# Antibody variants against a Jiangella SinR family protein

The target was a SinR family protein from Jiangella: MAMMLVSYDAHTPGHSYDHLLDALEGFGAYWHCLDSTWLVETRMSITQVRDSLWLHMHPDDELLVVDVTGAPASWVGFTRECGDWLRDNLDRPGQT

The starting antibody Fv, with each chain numbered sequentially: VH: QVQLQESGPGLVKPSQTLSLTCSFSGFSVPIAALIPGWIRQPSGKGLEWLAYILHNNSAHYNPSLKSRLTISKDTSKNQVSLKITSVTAADTAVYFCARIEDLVFRYWGQGTLVTVSS VL: DIQMTQSTSSLSASVGDRVTITCRASQRLKKMLAWYQQKPGKAVKLLIYYADKLQSGVPSRFSGSGSGTDYTLTISSLQQEDFATYFCQQYGTSRWTFGQGTKLEIK

Co-folded model of the target and the binder:
Amino acid sequence: MAMMLVSYDAHTPGHSYDHLLDALEGFGAYWHCLDSTWLVETRMSITQVRDSLWLHMHPDDELLVVDVTGAPASWVGFTRECGDWLRDNLDRPGQT
Amino acid sequence: QVQLQESGPGLVKPSQTLSLTCSFSGFSVPIAALIPGWIRQPSGKGLEWLAYILHNNSAHYNPSLKSRLTISKDTSKNQVSLKITSVTAADTAVYFCARIEDLVFRYWGQGTLVTVSS
Amino acid sequence: DIQMTQSTSSLSASVGDRVTITCRASQRLKKMLAWYQQKPGKAVKLLIYYADKLQSGVPSRFSGSGSGTDYTLTISSLQQEDFATYFCQQYGTSRWTFGQGTKLEIK
């Protein structure tokens, strides 16, 4: 299982992004507490994650996918529910 | 070694349903993590994409045939299937399965001929 | 839908020749164009994607170029195994379309 950070600019007038949101929610565990940034857990390759999302986007949009599996993470300013998910699903920084 | 292998009926009568199956093997991940799809080629004619299916089982179809097509995955068998209802002679073609990657059809099967004839 | 036109349906050439196959789109693409090689009874092979990027394992004698509406596939020194049918495909929209093909035959 890998953790993917997904960030996009889905900004083309007249295009419906409902299918993009459905695809993002169709991964295993997911987190969406920022406007256009998700964390998703998957066995898919990074290019397959990108392709499955891009097929629901417009050619004028932008999409970035980053494999953040095992990366140190830090956060601030989220609600308890959002922050608890990050604590439970992301690796904590190691002690020096 | 990566392989996609189509299986089909060879001959189908008009108005019947055409059913095709494609087996995926040699990939490092199961078909549930891939984007399989179907393309066809009528004799002496160009290629026409038909359908693909995503990880969330969302099915997508060429609008010109959408009402007659159904794509599905069987993850336990590592297979993708296509059904075409109400076939006519115009559906006579070689049918290919493929895997979409980088938004192109990166891997193809060898194709299977289906003839619609009474 | 975007129409893809390969104006030459058949082309004769000899081993060692430089061959150019053209493809025209009915509207501008953002280099979202692929080239495929088809031989009877064999799996179709991707050669070029994004107009000019060579697929892994494809010989370097194959190259692609173009922008806007006009795209080309070039084989710099034709080999015996290159006699096949070649298709372009646009993926600049979600409604993928293919050219009708150009059959490359031995002279």
């Amino acid at each position: 299982m890998a953790m993917m950070l997904v960030s996009y600019d889905a900004h083309t007038p007249g295009h419906s992004y409902d299918h993009l949101l459905d695809a993002l929610e169709g991964f295993g565990a997911y987190w969406h507490c920022l406007d256009s940034t998700w964390l998703v857990e998957t066995r898919m390759s990074i290019t397959q994650v990108r392709d499955s999302l891009w097929l629901h986007m417009h050619p004028d949009d932008e999409l970035l996918v980053v494999d953040v599996t095992g990366a140190p993470a830090s956060w601030v300013g989220f609600t308890r529910e959002c922050g608890d998910w990050l604590r439970d699903n992301l690796d904590r920084p190691g002690q020096t | 070694q990566v392989q996609l292998q189509e299986s089909g009926p060879g001959l189908v009568k008009p108005s019947q349903t055409l059913s095709l199956t494609c087996s995926f093997s040699g990939f490092s991940v199961p078909i549930a993590a891939l984007i399989p799809g179907w393309i066809r080629q009528p004799s002496g004619k160009g290629l026409e994409w038909l359908a693909y299916i995503l990880h969330n089982n969302s099915a997508h179809y060429n609008p010109s045939l959408k009402s007659r097509l159904t794509i599905s995955k069987d993850t336990s068998k590592n297979q993708v299937s296509l059904k075409i209802t109400s076939v006519t002679a115009a559906d006579t073609a070689v049918y290919f399965c493929a895997r979409i990657e980088d938004l192109v059809f990166r891997y193809w099967g060898q194709g299977t001929l289906v003839t619609v004839s009474s | 839908d975007i129409q893809m036109t390969q104006s030459t349906s058949s082309l004769s050439a000899s081993v060692g020749d430089r061959v150019t196959i053209t493809c025209r789109a009915s509207q501008r693409l953002k280099k979202m164009l692929a080239w495929y090689q088809q031989k009877p009874g064999k799996a179709v092979k991707l050669l070029i994607y994004y107009a000019d990027k060579l697929q892994s394992g494809v010989p370097s004698r194959f190259s692609g170029s173009g922008s806007g509406t006009d795209y080309t596939l070039t084989i710099s020194s034709l080999q015996q195994e290159d006699f096949a049918t070649y298709f372009c495909q646009q993926y600049g929209t979600s409604r993928w379309t293919f050219g009708q093909g150009t059959k490359l035959e031995i002279k």

All structures and outcomes here come from computational predictions of the binding interface, not from measurements.

## 1. VL Gly92Tyr

The first mutant replaced VL Gly92, in CDR-L3, with tyrosine. The starting antibody could not be placed reliably on the target, so the glycine's contacts were unknown. The edit was predicted to improve binding, and this mutant became the current lead. The tyrosine lay against target Pro59, probably providing a ring-to-ring contact that glycine could not.

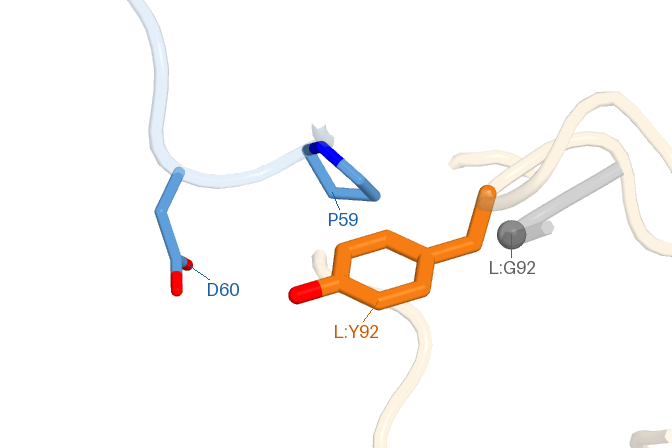
VL Gly92Tyr beside target Pro59 and Asp60, with the old residue gray, the new one orange and target residues blue. The close-ups each come from a single predicted structure, whose polar contacts are dashed; some don't hold up in repeat predictions, and the text doesn't count them.

## 2. VH Leu54Phe

VH Leu54, in CDR-H2, rested against target Ser52 and His56. Changing it to phenylalanine was predicted to strengthen binding, and the edit was kept. The ring retained both neighbors and also reached target Leu55, suggesting that it covered this helix more fully. Elsewhere, hydrogen bonds formed from VH His60 to target His56 and from the VH Leu103 backbone to target Asp51, while VH Ala33 lost its packing against target Met44.

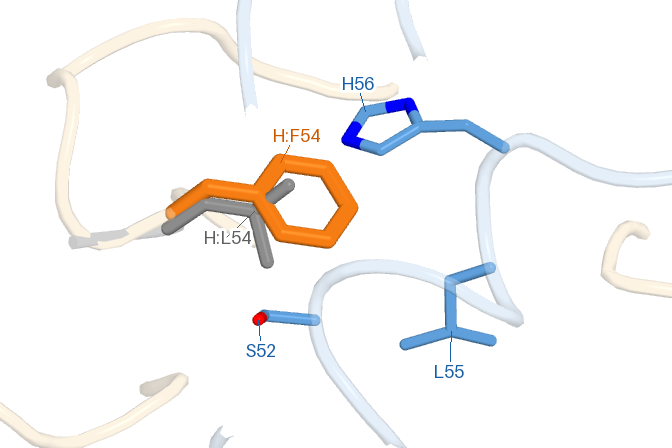
VH Leu54Phe with target Ser52, Leu55 and His56.

## 3. VL Trp96Tyr

Tyrosine replaced VL Trp96, a CDR-L3 residue in contact with target Leu55. This mutant was a better predicted binder and became the current lead. The tyrosine still met Leu55, and VH Ile100 now joined it there. The smaller ring may have let both chains close around this leucine.

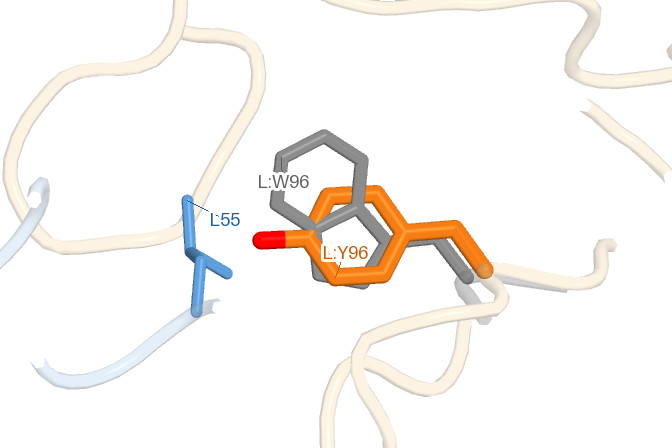
VL Trp96Tyr next to target Leu55.

## 4. VH His55Val

VH His55, in CDR-H2, hydrogen-bonded to the backbone of target Ala23 and nestled against Ala23, Phe27 and Met44. Substituting valine was predicted to impair binding severely, and the edit was dropped. The mutant had no reliable placement on the target. Valine's short, branched side chain cannot form that hydrogen bond and probably could not span the same surface.

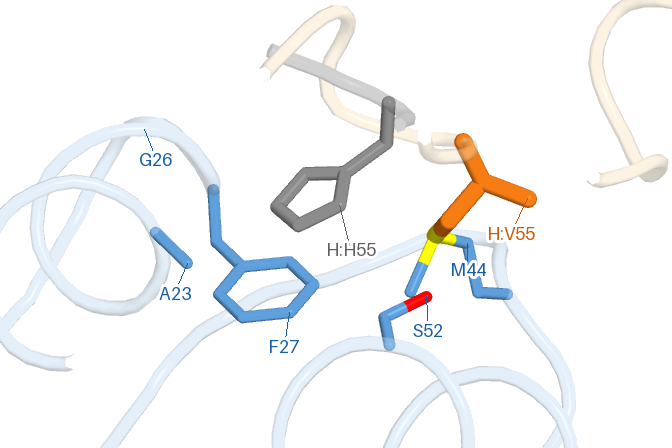
VH His55Val with target Ala23, Gly26, Phe27 and Met44.

## 5. VH Asn56Asp

Aspartate took the place of VH Asn56, a CDR-H2 residue hydrogen-bonded to the backbone of target Asp22. Predicted binding was weaker, so asparagine stayed. The aspartate only grazed target Asp22, Ala23 and Gly26. Although similar in shape to asparagine, it lacks a side-chain hydrogen bond donor, and its negative charge was probably unwelcome beside Asp22.

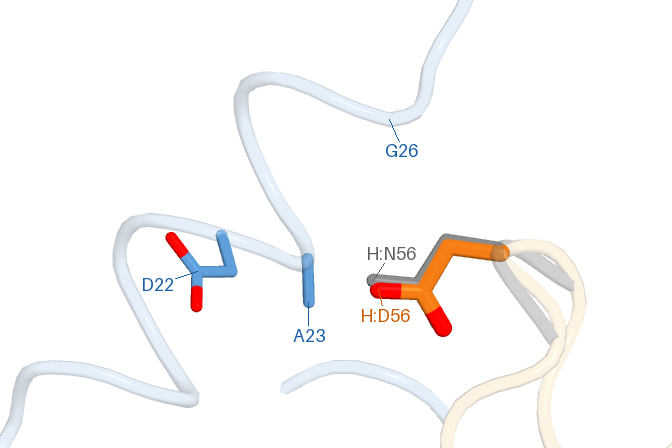
VH Asn56Asp near target Asp22, Ala23 and Gly26.

## 6. VH Asn56Tyr and VL Tyr92Asn

This mutant put tyrosine at VH Asn56, which bonded to the target Asp22 backbone, and asparagine at VL Tyr92, which covered target Pro59. It was a poorer predicted binder and was set aside.

VH Tyr56 hydrogen-bonded to target His56 and the target His19 backbone, and packed against target Asp22, Ala23 and His56. VH His55 also reached target Gly26. VL Asn92, however, scarcely met Pro59. That loss may have outweighed the gains, but neither edit was tested alone.

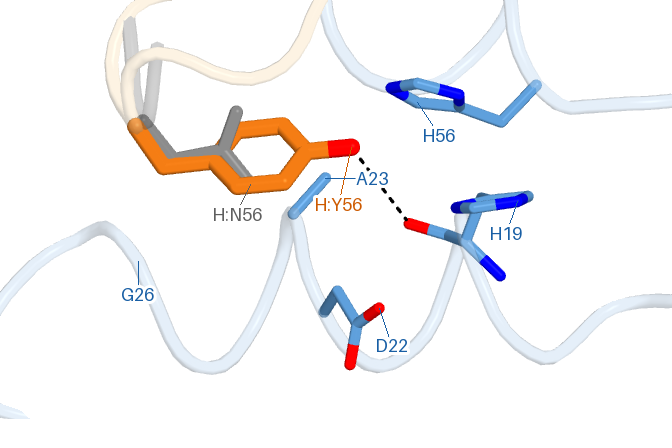
VH Asn56Tyr among target His19, Asp22, Ala23 and His56.

## 7. VH Ala33Ser

VH Ala33, in CDR-H1, only brushed target Met44 and Gln48. Serine in its place was predicted to be harmless but no help, and was not kept. Its contacts were equally faint, so the added hydroxyl apparently found no partner.

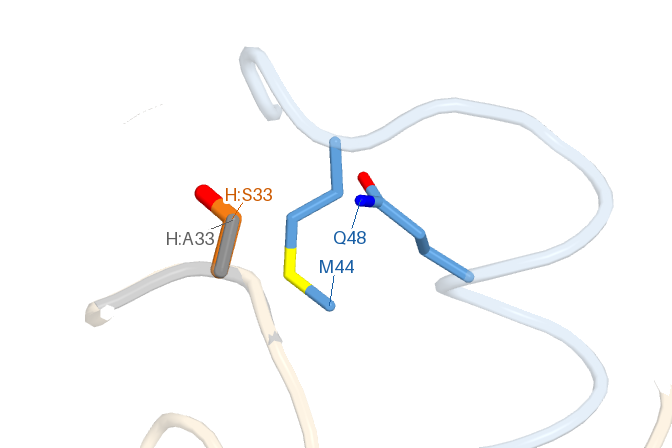
VH Ala33Ser beside target Met44 and Gln48.

## 8. VH Asn56Leu and VH Leu103Thr

Leucine replaced VH Asn56, the partner of the target Asp22 backbone, and threonine replaced VH Leu103 in CDR-H3. Leu103 had packed against target Asp51, Trp54 and Leu55, with its backbone hydrogen-bonded to Asp51. The pair was predicted to weaken binding greatly, and the current lead stood.

The antibody sat differently on the target. VH Leu56 lay at the fringe of target Arg50, while VH Thr103 contacted target Leu55 and His56, bonding backbone to backbone with the former and also hydrogen-bonding to the latter. Losing leucine's hydrophobic bulk at VH 103 may have unseated the antibody, though either edit could have contributed.

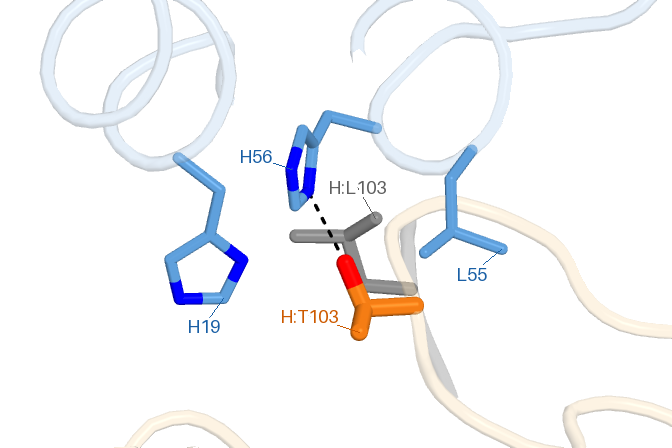
VH Leu103Thr with target His19, Leu55 and His56, the previous binder overlaid on the new pose.

## 9. VH Ser58Met

VH Ser58, in CDR-H2, made marginal contact with target His56. With methionine there, predicted binding was about the same, and serine was retained. The longer side chain lay against target His19 and Asp22, but these added contacts brought no evident benefit, for reasons that were unclear.

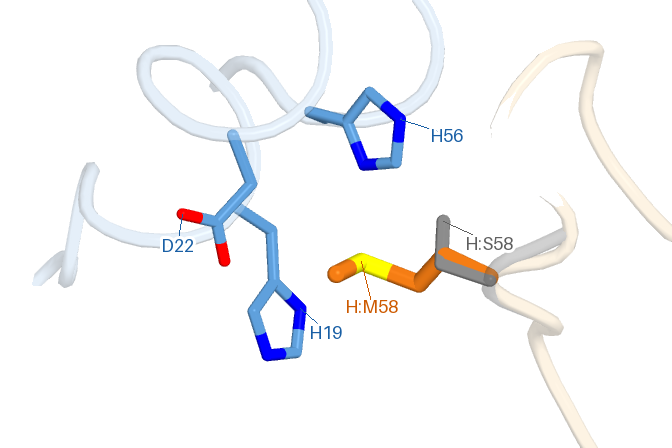
VH Ser58Met with target His19, Asp22 and His56.

## 10. VH Leu103Tyr

Tyrosine was substituted for VH Leu103, which sat against target Asp51, Trp54 and Leu55 and bonded through its backbone to Asp51. The edit was predicted to be very harmful and was discarded. No dependable bound arrangement emerged. The site probably could not accommodate a larger, rigid ring with a polar tip.

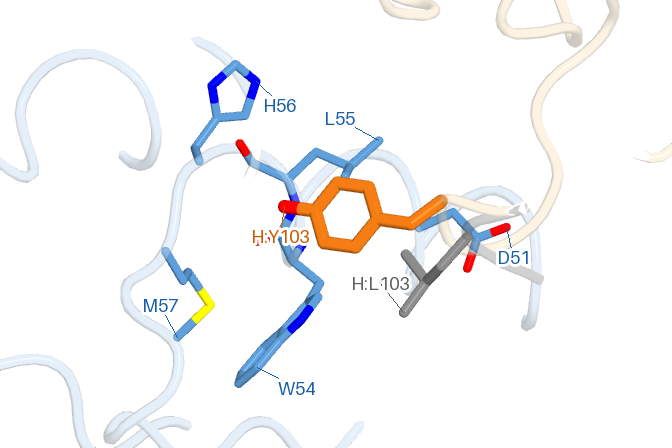
VH Leu103Tyr overlaid on the earlier design's pose, near target Asp51, Trp54 and Leu55.

## 11. VH Phe54Thr

VH Phe54, which spanned target Ser52, Leu55 and His56, became threonine. This was predicted to impair binding, so phenylalanine remained.

The threonine touched and hydrogen-bonded to target His56 alone. VH Ile35 gained contact with target Leu55, VH Tyr52 bonded to that residue's backbone, and the VH His55 backbone bonded to target Ser52. However, VL Ser94 and Tyr96 lost Leu55, and VH Leu103 lost its bond to target Asp51. The aromatic ring therefore seemed to support the fit well beyond its own contacts.

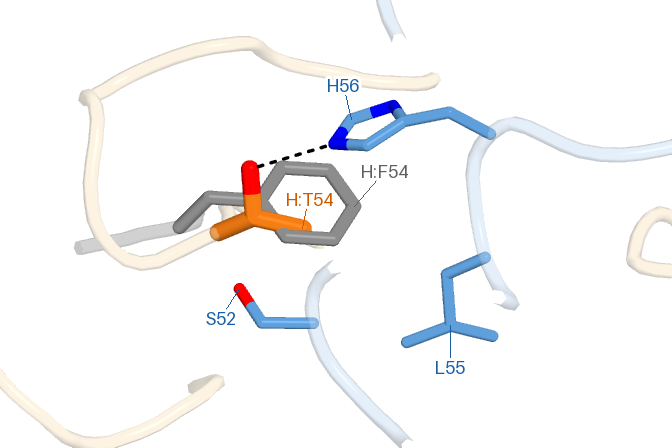
VH Phe54Thr beside target Ser52, Leu55 and His56.

## 12. VH Val29His

Histidine replaced VH Val29, a CDR-H1 residue that just reached target Gln48. The edit was predicted to be neutral and was not carried forward. The histidine merely skimmed target Ser45 and Gln48, suggesting a peripheral position.

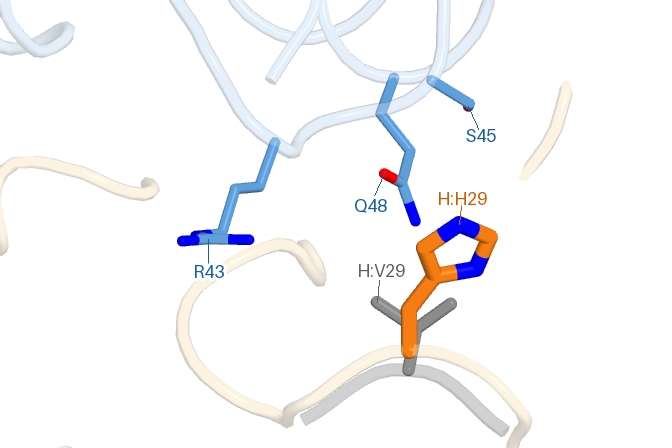
VH Val29His near target Arg43, Ser45 and Gln48.

## 13. VH Ala33Phe and VH Arg99Tyr

Phenylalanine replaced VH Ala33, and tyrosine replaced VH Arg99 in CDR-H3. Both old residues had lightly touched target Gln48, and the alanine also brushed target Met44. Predicted binding was stronger, and both edits entered the current lead.

VH Phe33 packed against Arg43 and Met44 in a target loop, VH His55 gained target Gly26, and VH Tyr99 made no consistent target contact. The new packing was a plausible cause, but removing the arginine could also have mattered, so neither edit could be credited alone.

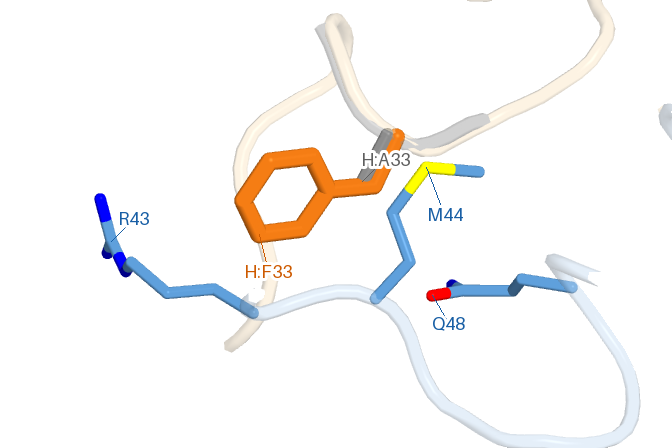
VH Ala33Phe with target Arg43, Met44 and Gln48.

## 14. VH Ser58Thr

VH Ser58, still at the edge of target His56, was changed to threonine. The mutant was a comparable predicted binder, leaving the current lead in place. Threonine made the same glancing contact, so its extra methyl group probably buried little surface.

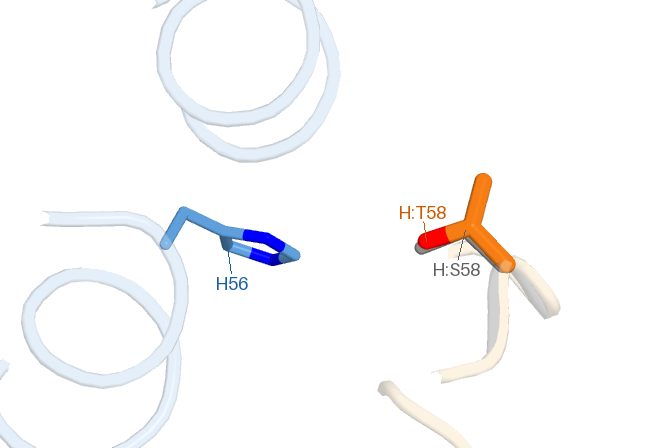
VH Ser58Thr next to target His56.

## 15. VH Ile35Gln and VH Ile100Phe

Glutamine replaced VH Ile35 in CDR-H1, which leaned on target Asp51 and Ser52. Phenylalanine replaced VH Ile100 in CDR-H3, which met target Leu55. Predicted binding was far weaker, and neither edit was kept. The complex could not be modelled with confidence. Burying a polar amide, crowding Leu55 with a ring, or both might have been responsible.

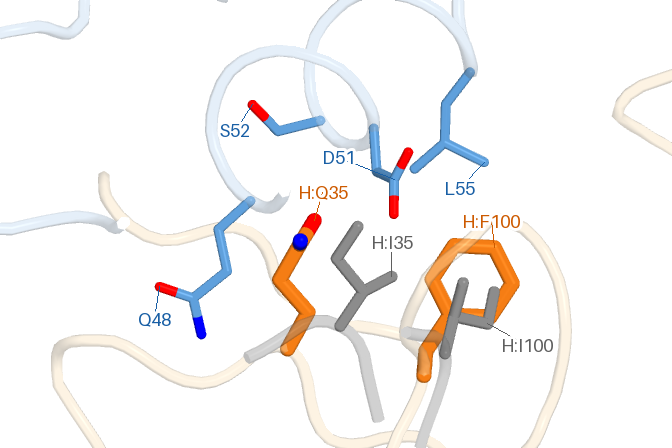
VH Ile35Gln and VH Ile100Phe with target Gln48, Asp51, Ser52 and Leu55.

## 16. VH Asn56His and VH His60Gln

In CDR-H2, histidine replaced VH Asn56, bonded to the target Asp22 backbone, and glutamine replaced VH His60, which touched and hydrogen-bonded to target His56. Together they were predicted to leave binding essentially unchanged, and were not adopted.

The new histidine packed against target Asp22 and Ala23, while the glutamine hydrogen-bonded to the target Leu55 backbone. New contacts may have compensated for old ones, although opposing effects of the two edits could not be excluded.

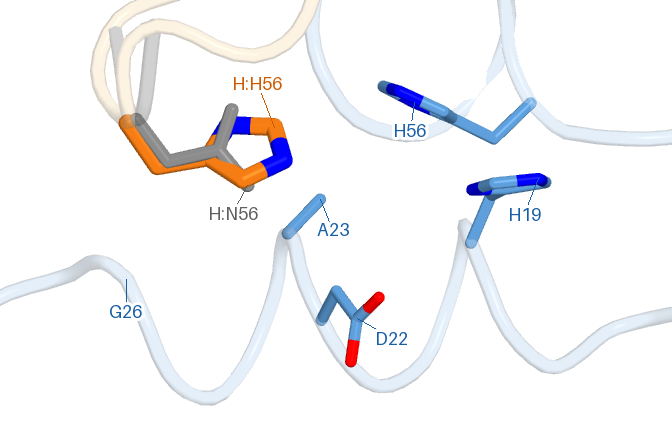
VH Asn56His among target His19, Asp22, Ala23, Gly26 and His56.

## The best design and what the target favors

Mutant 13 was the best overall and a far better predicted binder than the start. It carried VL Gly92Tyr and Trp96Tyr, together with VH Ala33Phe, Leu54Phe and Arg99Tyr.

Its sequence: VH: QVQLQESGPGLVKPSQTLSLTCSFSGFSVPIAFLIPGWIRQPSGKGLEWLAYIFHNNSAHYNPSLKSRLTISKDTSKNQVSLKITSVTAADTAVYFCAYIEDLVFRYWGQGTLVTVSS VL: DIQMTQSTSSLSASVGDRVTITCRASQRLKKMLAWYQQKPGKAVKLLIYYADKLQSGVPSRFSGSGSGTDYTLTISSLQQEDFATYFCQQYYTSRYTFGQGTKLEIK

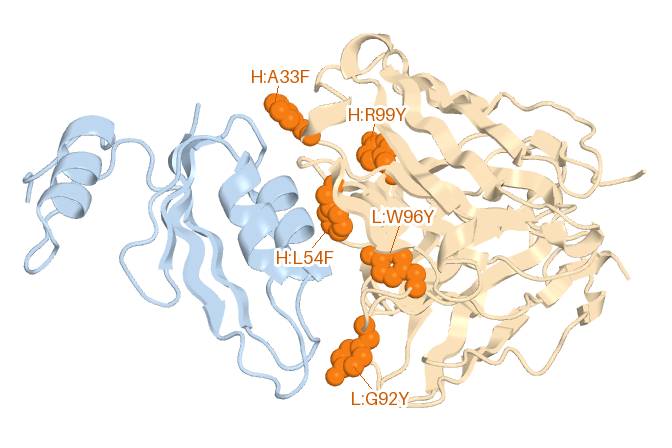
The whole final complex, with the target pale blue, the binder pale orange and side chains that differ from the start as orange spheres.

The modelled interface centered on the target helix running through Arg50 to His56. Target Leu55 was surrounded by VH Tyr52, Phe54, Ile100 and Leu103, and by VL Ser94 and Tyr96. Target Asp51 took hydrogen bonds from the backbones of VH Asp102 and Leu103. VH Asp102 also formed a salt bridge with target Arg50, despite lying near the like charge of Asp51.

The predictions favor aromatic rings sized to their sites: phenylalanine at VH 54, tyrosine over tryptophan at VL 96, and tyrosine at VL 92 against target Pro59. They also favor leucine at VH 103 and histidine at VH 55, which combines packing with a bond to the target backbone. Phenylalanine at VH 33 is supported only alongside VH Tyr99, and the isoleucines at VH 35 and 100 only as a pair. The substitutions tried at VH 29 and 58 made little difference.

The predictions argue against small branched residues at VH 54 and 55, tyrosine at VH 103, and aspartate at VH 56 beside target Asp22. Overall, they favor preserving the close hydrophobic fit around target Leu55 over trading it for new hydrogen bonds.